Designing a minibinder against transcription elongation factor GreA

This site on the bacterial transcription elongation factor GreA mixes two kinds of chemistry: a highly charged helix with an exposed phenylalanine, and loops and strands bearing prolines and other nonpolar groups. A binder has to cover the nonpolar surface while leaving nearby polar groups a partner or access to water. All structures and outcomes described here come from calculations on the interface, and none from experiment.

Target sequence: MAQAKPPAPEEQFEEEGILITEEGKRALEAELQRLLERERKEVLEHIRESRKVGEFMEDTDYDDAKKEQAFIQGRIEELQQVLKMVKVVPKSKIPTHKVGFGSVVELTNLATGKKVTYRIVGPFEANPLEGKVSYQSPIGEALMHKKVGDTVEVKAPAGIVRYRVEKISR

Starting binder, 80 residues: RRRRLRRLRRRVRFAARELFANQENPRLPDEQVDQILDEAETAEEVRDLIRLHYNIGEENEELLEAFLDAVEEVFEFLRQ

Structure prediction before any mutation:
């Protein structure tokens, strides 16, 4: 969902598409399938093993189970909508002369000297700990369109982080 | 001891769901919450990670702090 920046009011129906990798789309499809099967099992065994007559669950565990059920249903609906709006970018369209969607970017943190590698991906497949950064995130936005040798500043609430782009690949 | 850790980790997952419920950010999946808890060592590392990779608005600052408090409870438990 490319929010935030319609040049005009939010009523514009500009479908920019939310970009996703082939692998990311498959992962979302797998998650949806897993959640649908979990919901089906809950329906089949449902019927309130009620707290009110027969066996009792601990109140905290019962509340947690209700929250989980509601969350799973909401996530299913969200994934169904997300899968309709994502646009897969094939590997052949990934640029190598500048940072773009799908790029693998090697950076040096200029304050620490440490190197880090990120892949620019869509927001629905991002995973910071695996080095997958959304092109919509603060770090992803700062990296887009940069070239090898460029210095990148990311203005996070905790301070400014500075990187140098060392290598761009796919 | 294991039951308590699972409960504490579950509370972090619920707090993350509340923090990200406002739709401006993609949700943070439970699996990623678990991974963060497995790999980070301090709540401040988690705060930095979240702020670098997600846009947290001012209206969500209380929810962010609640999430980080739950994270700290996990880390305090693990230090025992």
């Amino acid at each position: 969902m490319a929010q935030a920046k319609p040049p005009a009011p939010e009523e514009q129906f500009e479908e920019e598409g939310i970009l996703i990798t082939e692998e990311g789309k498959r992962a979302l499809e797998a998650e949806l399938q897993r959640l649908l099967e979990r919901e089906r099992k809950e329906v089949l065994e449902h019927i309130r093993e009620s707290r009110k007559v027969g066996e009792f669950m601990e109140d905290t565990d019962y509340d947690d189970a209700k929250k989980e059920q509601a969350f799973i249903q909401g996530r299913i609906e969200e994934l169904q909508q997300v899968l309709k709006m994502v646009k897969v970018v094939p590997k052949s369209k990934i640029p190598t002369h500048k940072v773009g969607f799908g790029s693998v970017v090697e950076l040096t943190n200029l304050a620490t000297g440490k190197k880090v590698t990120y892949r620019i991906v869509g927001p629905f497949e991002a995973n910071p700990l695996e080095g997958k950064v959304s092109y919509q995130s603060p770090i992803g936005e700062a990296l887009m369109h940069k070239k090898v040798g460029d210095t990148v500043e990311v203005k996070a609430p905790a301070g400014i982080v500075r990187y140098r782009v060392e290598k761009i690949s796919r | 001891r294991r039951r308590r850790l699972r409960r504490l980790r579950r509370r972090v997952r619920f707090a993350a769901r509340e923090l990200f419920a406002n739709q401006e950010n993609p949700r943070l999946p439970d699996e990623q919450v678990d991974q963060i808890l497995d790999e980070a060592e301090t709540a401040e590392e988690v705060r930095d990670l979240i702020r670098l990779h997600y846009n947290i608005g001012e209206e969500n600052e209380e929810l962010l702090e609640a999430f980080l408090d739950a994270v700290e409870e996990v880390f305090e438990f693990l230090r025992q």

Each variant is built on the best design so far, called the template, and compared with it.

1. F14H, R17W and Y54S are made together. In the binder's first helix, Phe14 rests on target Asp64 and Lys67, while Arg17 forms a salt bridge with target Glu68 and touches Phe71. Binder Tyr54, in a loop, meets target Pro128. Computed binding goes down sharply, and the starting design stays. The binder can no longer be placed reliably, so the loss cannot be traced to one mutation.

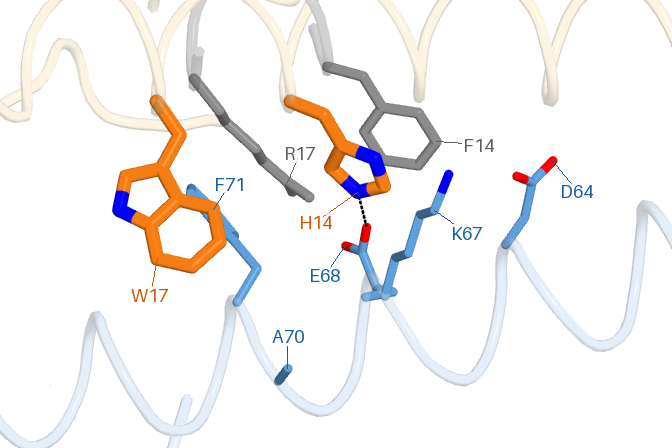
F14H and R17W beside target Asp64, Lys67, Glu68 and Phe71, with old side chains gray, new ones orange and target residues blue. Each close-up shows one of several predicted models, with close polar atoms joined by dashes; a bond that most other predictions lack is treated as absent in the text.

2. R17H alone replaces the arginine that pairs with target Glu68 and lies against Phe71. This variant is expected to be a much stronger binder and becomes the template. His17 gives up the salt bridge but keeps Phe71. Binder Phe14 now reaches target Glu68, and binder Arg27 hydrogen-bonds to the backbone of target Gly74. A compact ring may let the binder settle better against this helix.

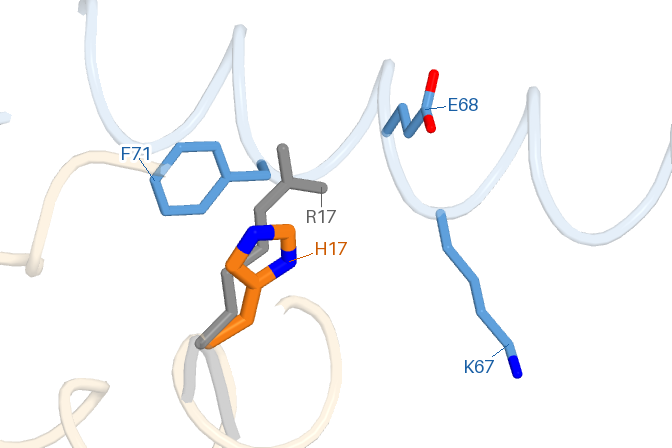
R17H with target Lys67, Glu68 and Phe71.

3. R27L, Q35L and R51W exchange polar side chains for hydrophobic ones. Binder loop residue Arg27 lies along target Phe71, Gly74, Arg75 and Glu78. Gln35, in the binder's second helix, hydrogen-bonds to target Asn127 and touches Leu129, while Arg51, in its third, meets target Pro157. Predicted affinity is far lower. Leu27 loses Gly74 and Leu35 loses the Asn127 bond, although Trp51 adds contacts with target Lys155 and Ala156. The lost hydrogen bonds may matter, but the three effects cannot be separated.

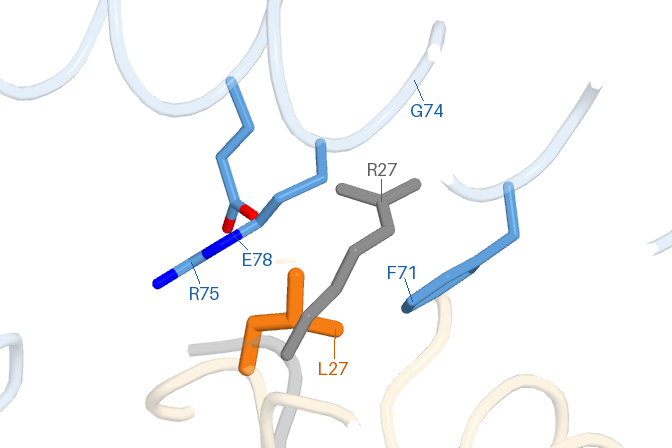
R27L with target Phe71, Gly74, Arg75 and Glu78.

4. H53F changes a third-helix histidine that sits against target Tyr118, Pro128 and Val133. The mutation is disfavored by the calculation. Phe53 keeps those partners and adds target Ile139, while binder Arg27 loses its hydrogen bond to target Gly74. The extra nonpolar contact apparently does not repay changes elsewhere.

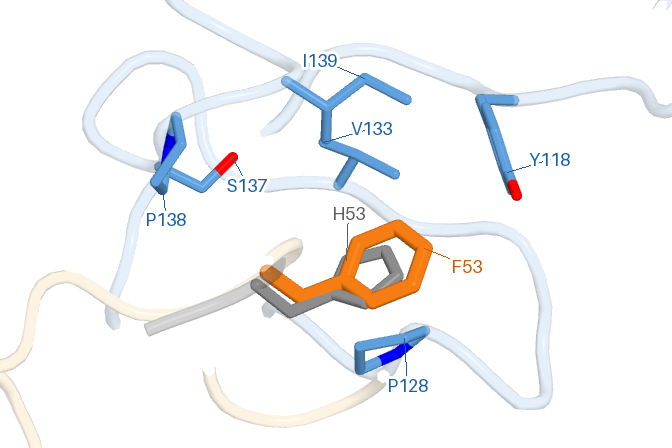
H53F among target Tyr118, Pro128, Val133 and Ile139.

5. R10N, P29M and Y54V alter the first helix and two loops. Binder Arg10 forms a salt bridge with target Asp64, Pro29 grazes target Phe71 and Arg75, and Tyr54 touches target Pro128. The result is a much poorer predicted binder, with no dependable model of the complex. Losing a charge pair, a rigid proline or an aromatic contact could each contribute. Tyr54 is also replaced in variant 1, but neither variant isolates it.

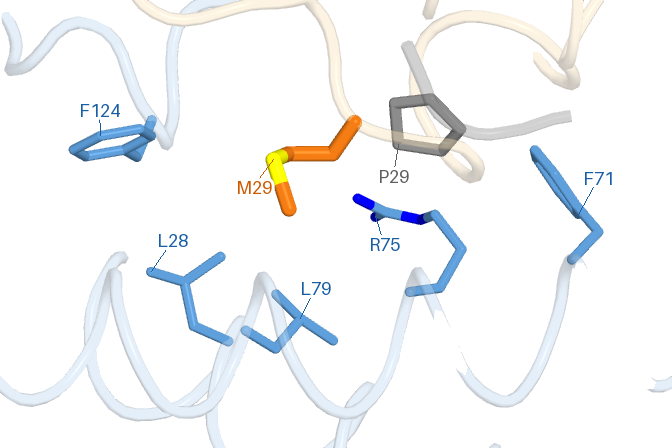
P29M near target Phe71, Arg75 and Phe124.

6. P26Q replaces a binder loop proline nestled against target Pro123 and Phe124. Computed binding goes down. Gln26 finds no lasting partner, and neighboring Arg27 leaves target Phe71 and Gly74 and approaches the like charge of target Arg75. The proline probably both supplies a nonpolar surface and holds the loop in shape.

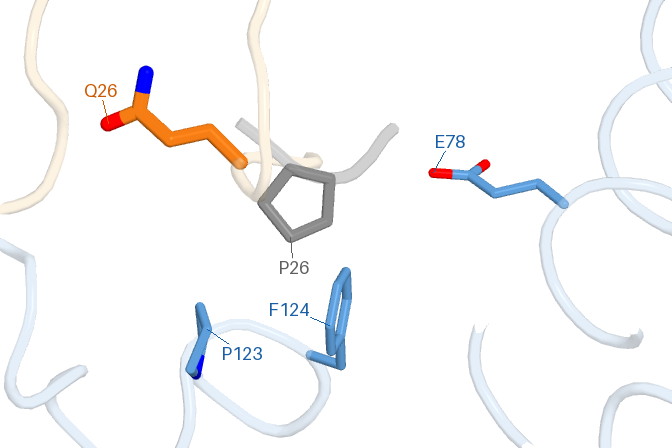
P26Q with target Glu78, Pro123 and Phe124.

7. Q35K, L49F and N55E come together. Binder Gln35 contacts target Asn127 and Leu129, third-helix Leu49 covers target Pro128 and Leu129, and loop residue Asn55 hydrogen-bonds to the backbone of target Gln136. The calculation strongly disfavors the combination, so the template still carries only R17H. No trustworthy bound arrangement emerges, leaving no contacts to explain the result.

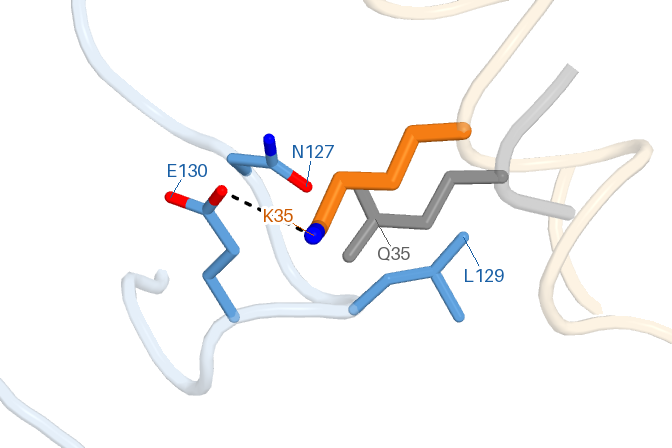
Q35K beside target Asn127, Leu129 and Glu130.

8. N25E, D48E and L49Y change one loop position and two in the third helix. Binder Asn25 and Asp48 only brush target Glu78 and Pro157, respectively, while Leu49 lies on target Pro128 and Leu129. Predicted affinity is higher, and all three mutations join the template. Glu48 rests against target Pro157 and Ala158 and hydrogen-bonds to the Ala158 backbone. Tyr49 keeps the leucine's partners, and Glu25 remains peripheral. Binder Gln35 also gains a hydrogen bond to target Glu130. The longer reach of Glu48 is a plausible cause, though it is not tested alone.

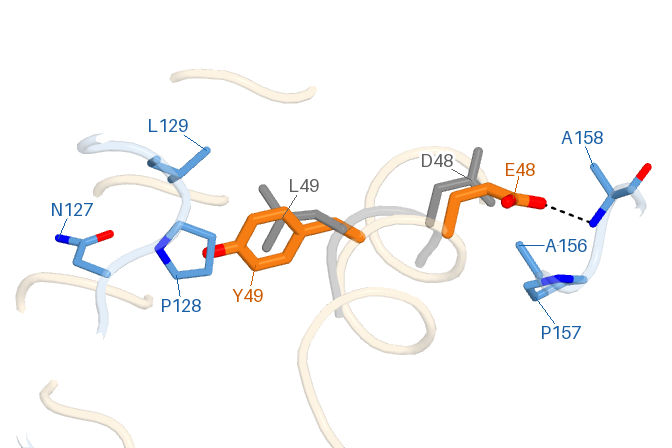
L49Y and D48E with target Pro128, Leu129, Pro157 and Ala158.

9. R51Y puts an aromatic ring in place of the third-helix arginine touching target Pro157. Computed binding is essentially unchanged, and the template keeps Arg51. Tyr51 touches the same proline, suggesting that this contact depends more on side-chain surface than on charge.

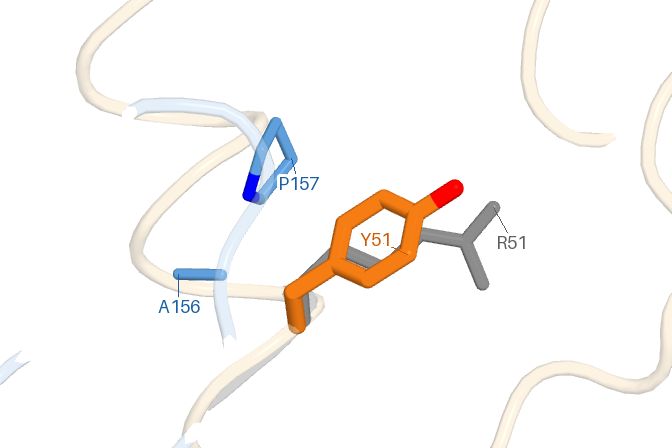
R51Y beside target Ala156 and Pro157.

10. P26Q is now made in the updated template, where the proline still meets target Pro123 and Phe124. The variant is expected to be a much weaker binder. Gln26 again has no stable contact, and binder Arg27 loses target Phe71, Gly74 and its backbone hydrogen bond to Glu78. Binder Glu25 picks up target Ile18 and Gln136, which suggests a rearranged loop whose new contacts do not make up for the old.

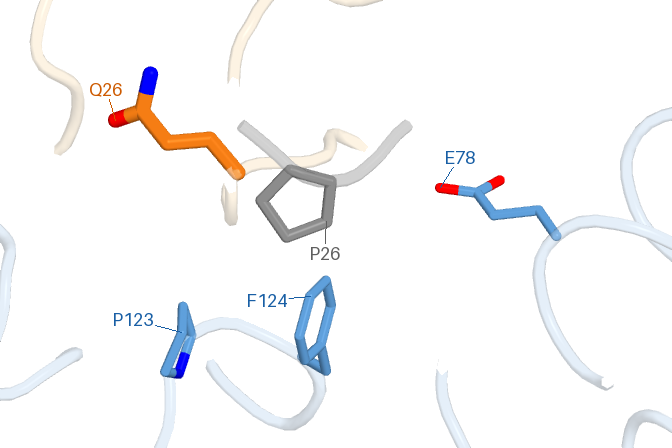
P26Q in the updated template, near target Glu78, Pro123 and Phe124.

11. N22D, P26Q and H53F are combined. Binder loop residue Asn22 has no regular target partner, Pro26 lies against target Pro123 and Phe124, and His53 touches target Pro128. This is a poorer predicted binder than the template. Asp22 stays unengaged, Gln26 only skims the proline's partners, and Phe53 adds target Tyr118, Val133 and Ile139. Binder Arg27 again loses target Phe71 and Gly74, as with P26Q alone, so the disturbed loop is a likely contributor.

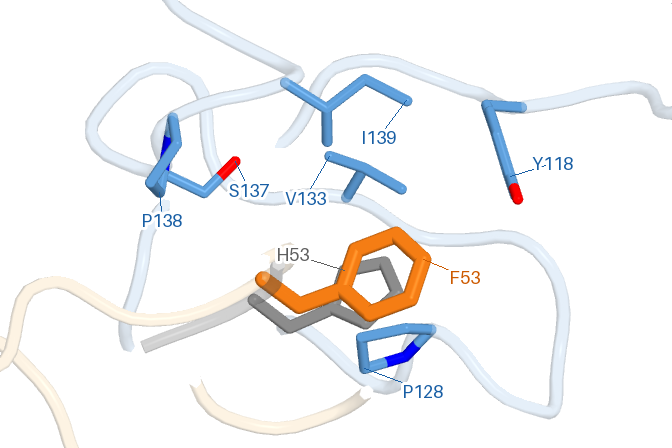
H53F with target Tyr118, Pro128, Val133 and Ile139.

12. R3D, Q32T and N55Q are spread across the binder. First-helix Arg3 makes no persistent target contact. Second-helix Gln32 hydrogen-bonds to the backbone of target Ala126 and touches Asn127, while Asn55 bonds to the backbone of target Gln136 and touches Pro138. Predicted affinity is lower. Gln55 keeps its contacts and adds a hydrogen bond to target Glu141, but Thr32 loses Ala126 and scarcely reaches Asn127. Threonine may be too short here, although the other mutations could also contribute.

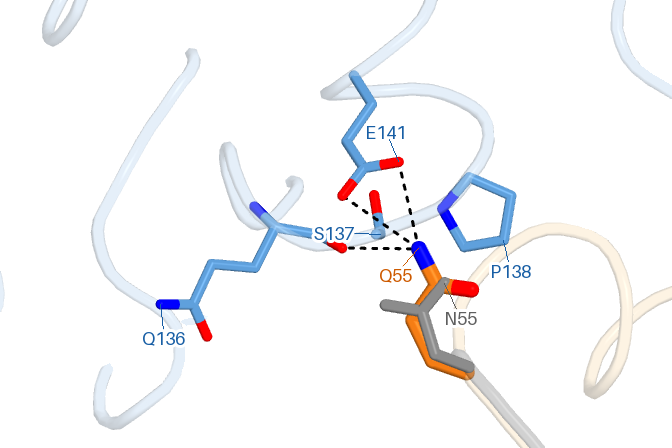
N55Q near target Gln136, Pro138 and Glu141.

13. V12A, P26Q and D30N affect the first helix, the following loop and the second helix. Binder Val12 has no consistent target contact, Pro26 sits on target Pro123 and Phe124, and Asp30 lightly touches target Phe71. Computed binding goes down steeply. Ala12 remains out of contact and Asn30 settles against Phe71, but Gln26 merely grazes Phe124, and binder Arg27 trades target Phe71 and Gly74 for Phe124. Loss of the proline could account for this, leaving the other two mutations' effects unknown.

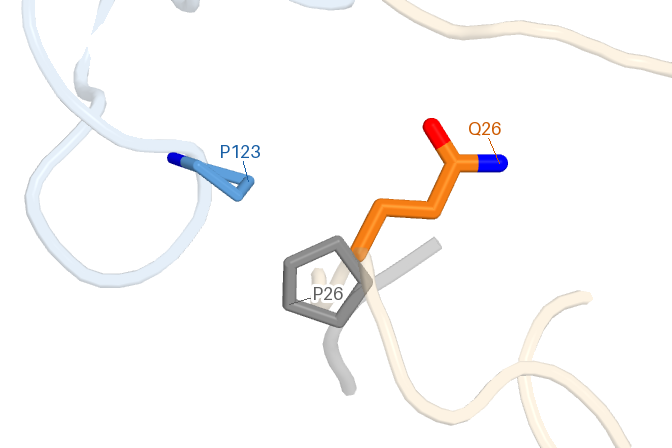
P26Q near target Pro123, with the old binder superimposed on the new pose.

14. L52Y enlarges a third-helix leucine that touches target Val154 and shares a backbone-to-backbone hydrogen bond with target Ile139. The variant is heavily disfavored by the calculation. Tyr52 contacts target Ile139, Val154, Val161 and Tyr163, and hydrogen-bonds to Tyr163. However, the backbone bond disappears, as do the bonds from binder Gln35 to target Glu130 and from binder Glu48 to target Ala158. The larger ring probably displaces the helix.

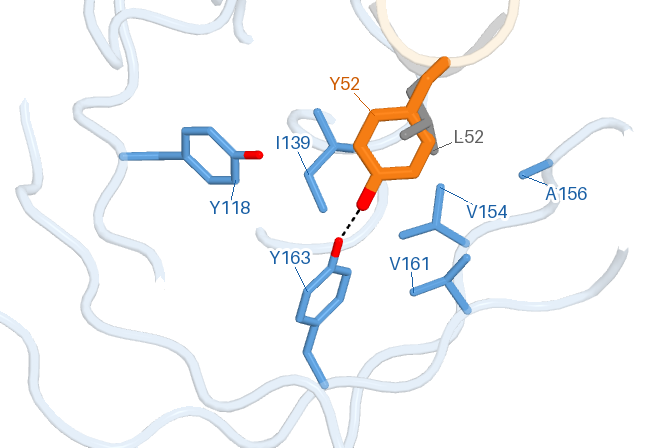
L52Y among target Ile139, Val154, Val161 and Tyr163.

15. H53F is made alone in the present template, where the histidine rests on target Pro128. Predicted affinity is about the same, and His53 stays. Phe53 adds target Tyr118, Val133 and Ile139, while binder Gln35 loses target Glu130 and binder Asn55 loses target Pro138. Gains and losses appear to cancel, and as in variant 4, more local contact brings no net benefit.

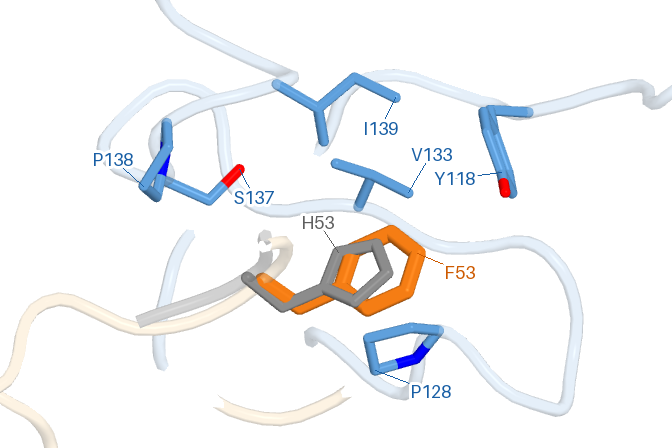
H53F in the present template, with target Tyr118, Pro128, Val133 and Ile139.

The best design is variant 8, which carries R17H, N25E, D48E and L49Y. It is a far better predicted binder than the start, and its interface is modelled with confidence.

Final sequence: RRRRLRRLRRRVRFAAHELFANQEEPRLPDEQVDQILDEAETAEEVREYIRLHYNIGEENEELLEAFLDAVEEVFEFLRQ

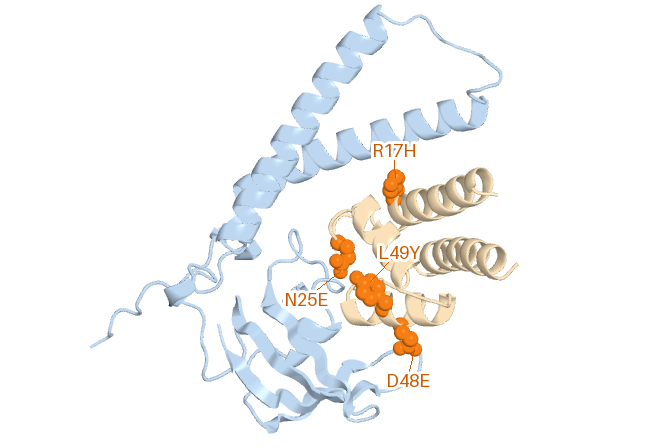
The final complex, with the target pale blue, the binder pale orange and side chains that differ from the start as orange spheres.

Along the target's charged helix, the predictions favor a compact histidine over arginine at binder position 17, against target Phe71. They also favor proline at position 26, which covers target Pro123 and Phe124 and seems to position binder Arg27 along the helix. Binder Arg10 supplies positive charge to target Asp64 and Glu68, with Phe14 as an aromatic neighbor, although neither is tested alone.

At the target's loops, the favored design uses polar side chains that reach the target backbone (binder Gln32, Glu48 and Asn55), along with hydrogen bonds from binder Gln35 and a Tyr49 ring over target Pro128 and Leu129. The evidence for these comes from combined mutations. Binder position 52 prefers leucine to the bulkier tyrosine, position 51 accepts arginine or tyrosine, and position 53 gains nothing from phenylalanine. The predictions argue against loosening the Pro26 loop and against adding bulk or nonpolar contact at the expense of existing hydrogen bonds.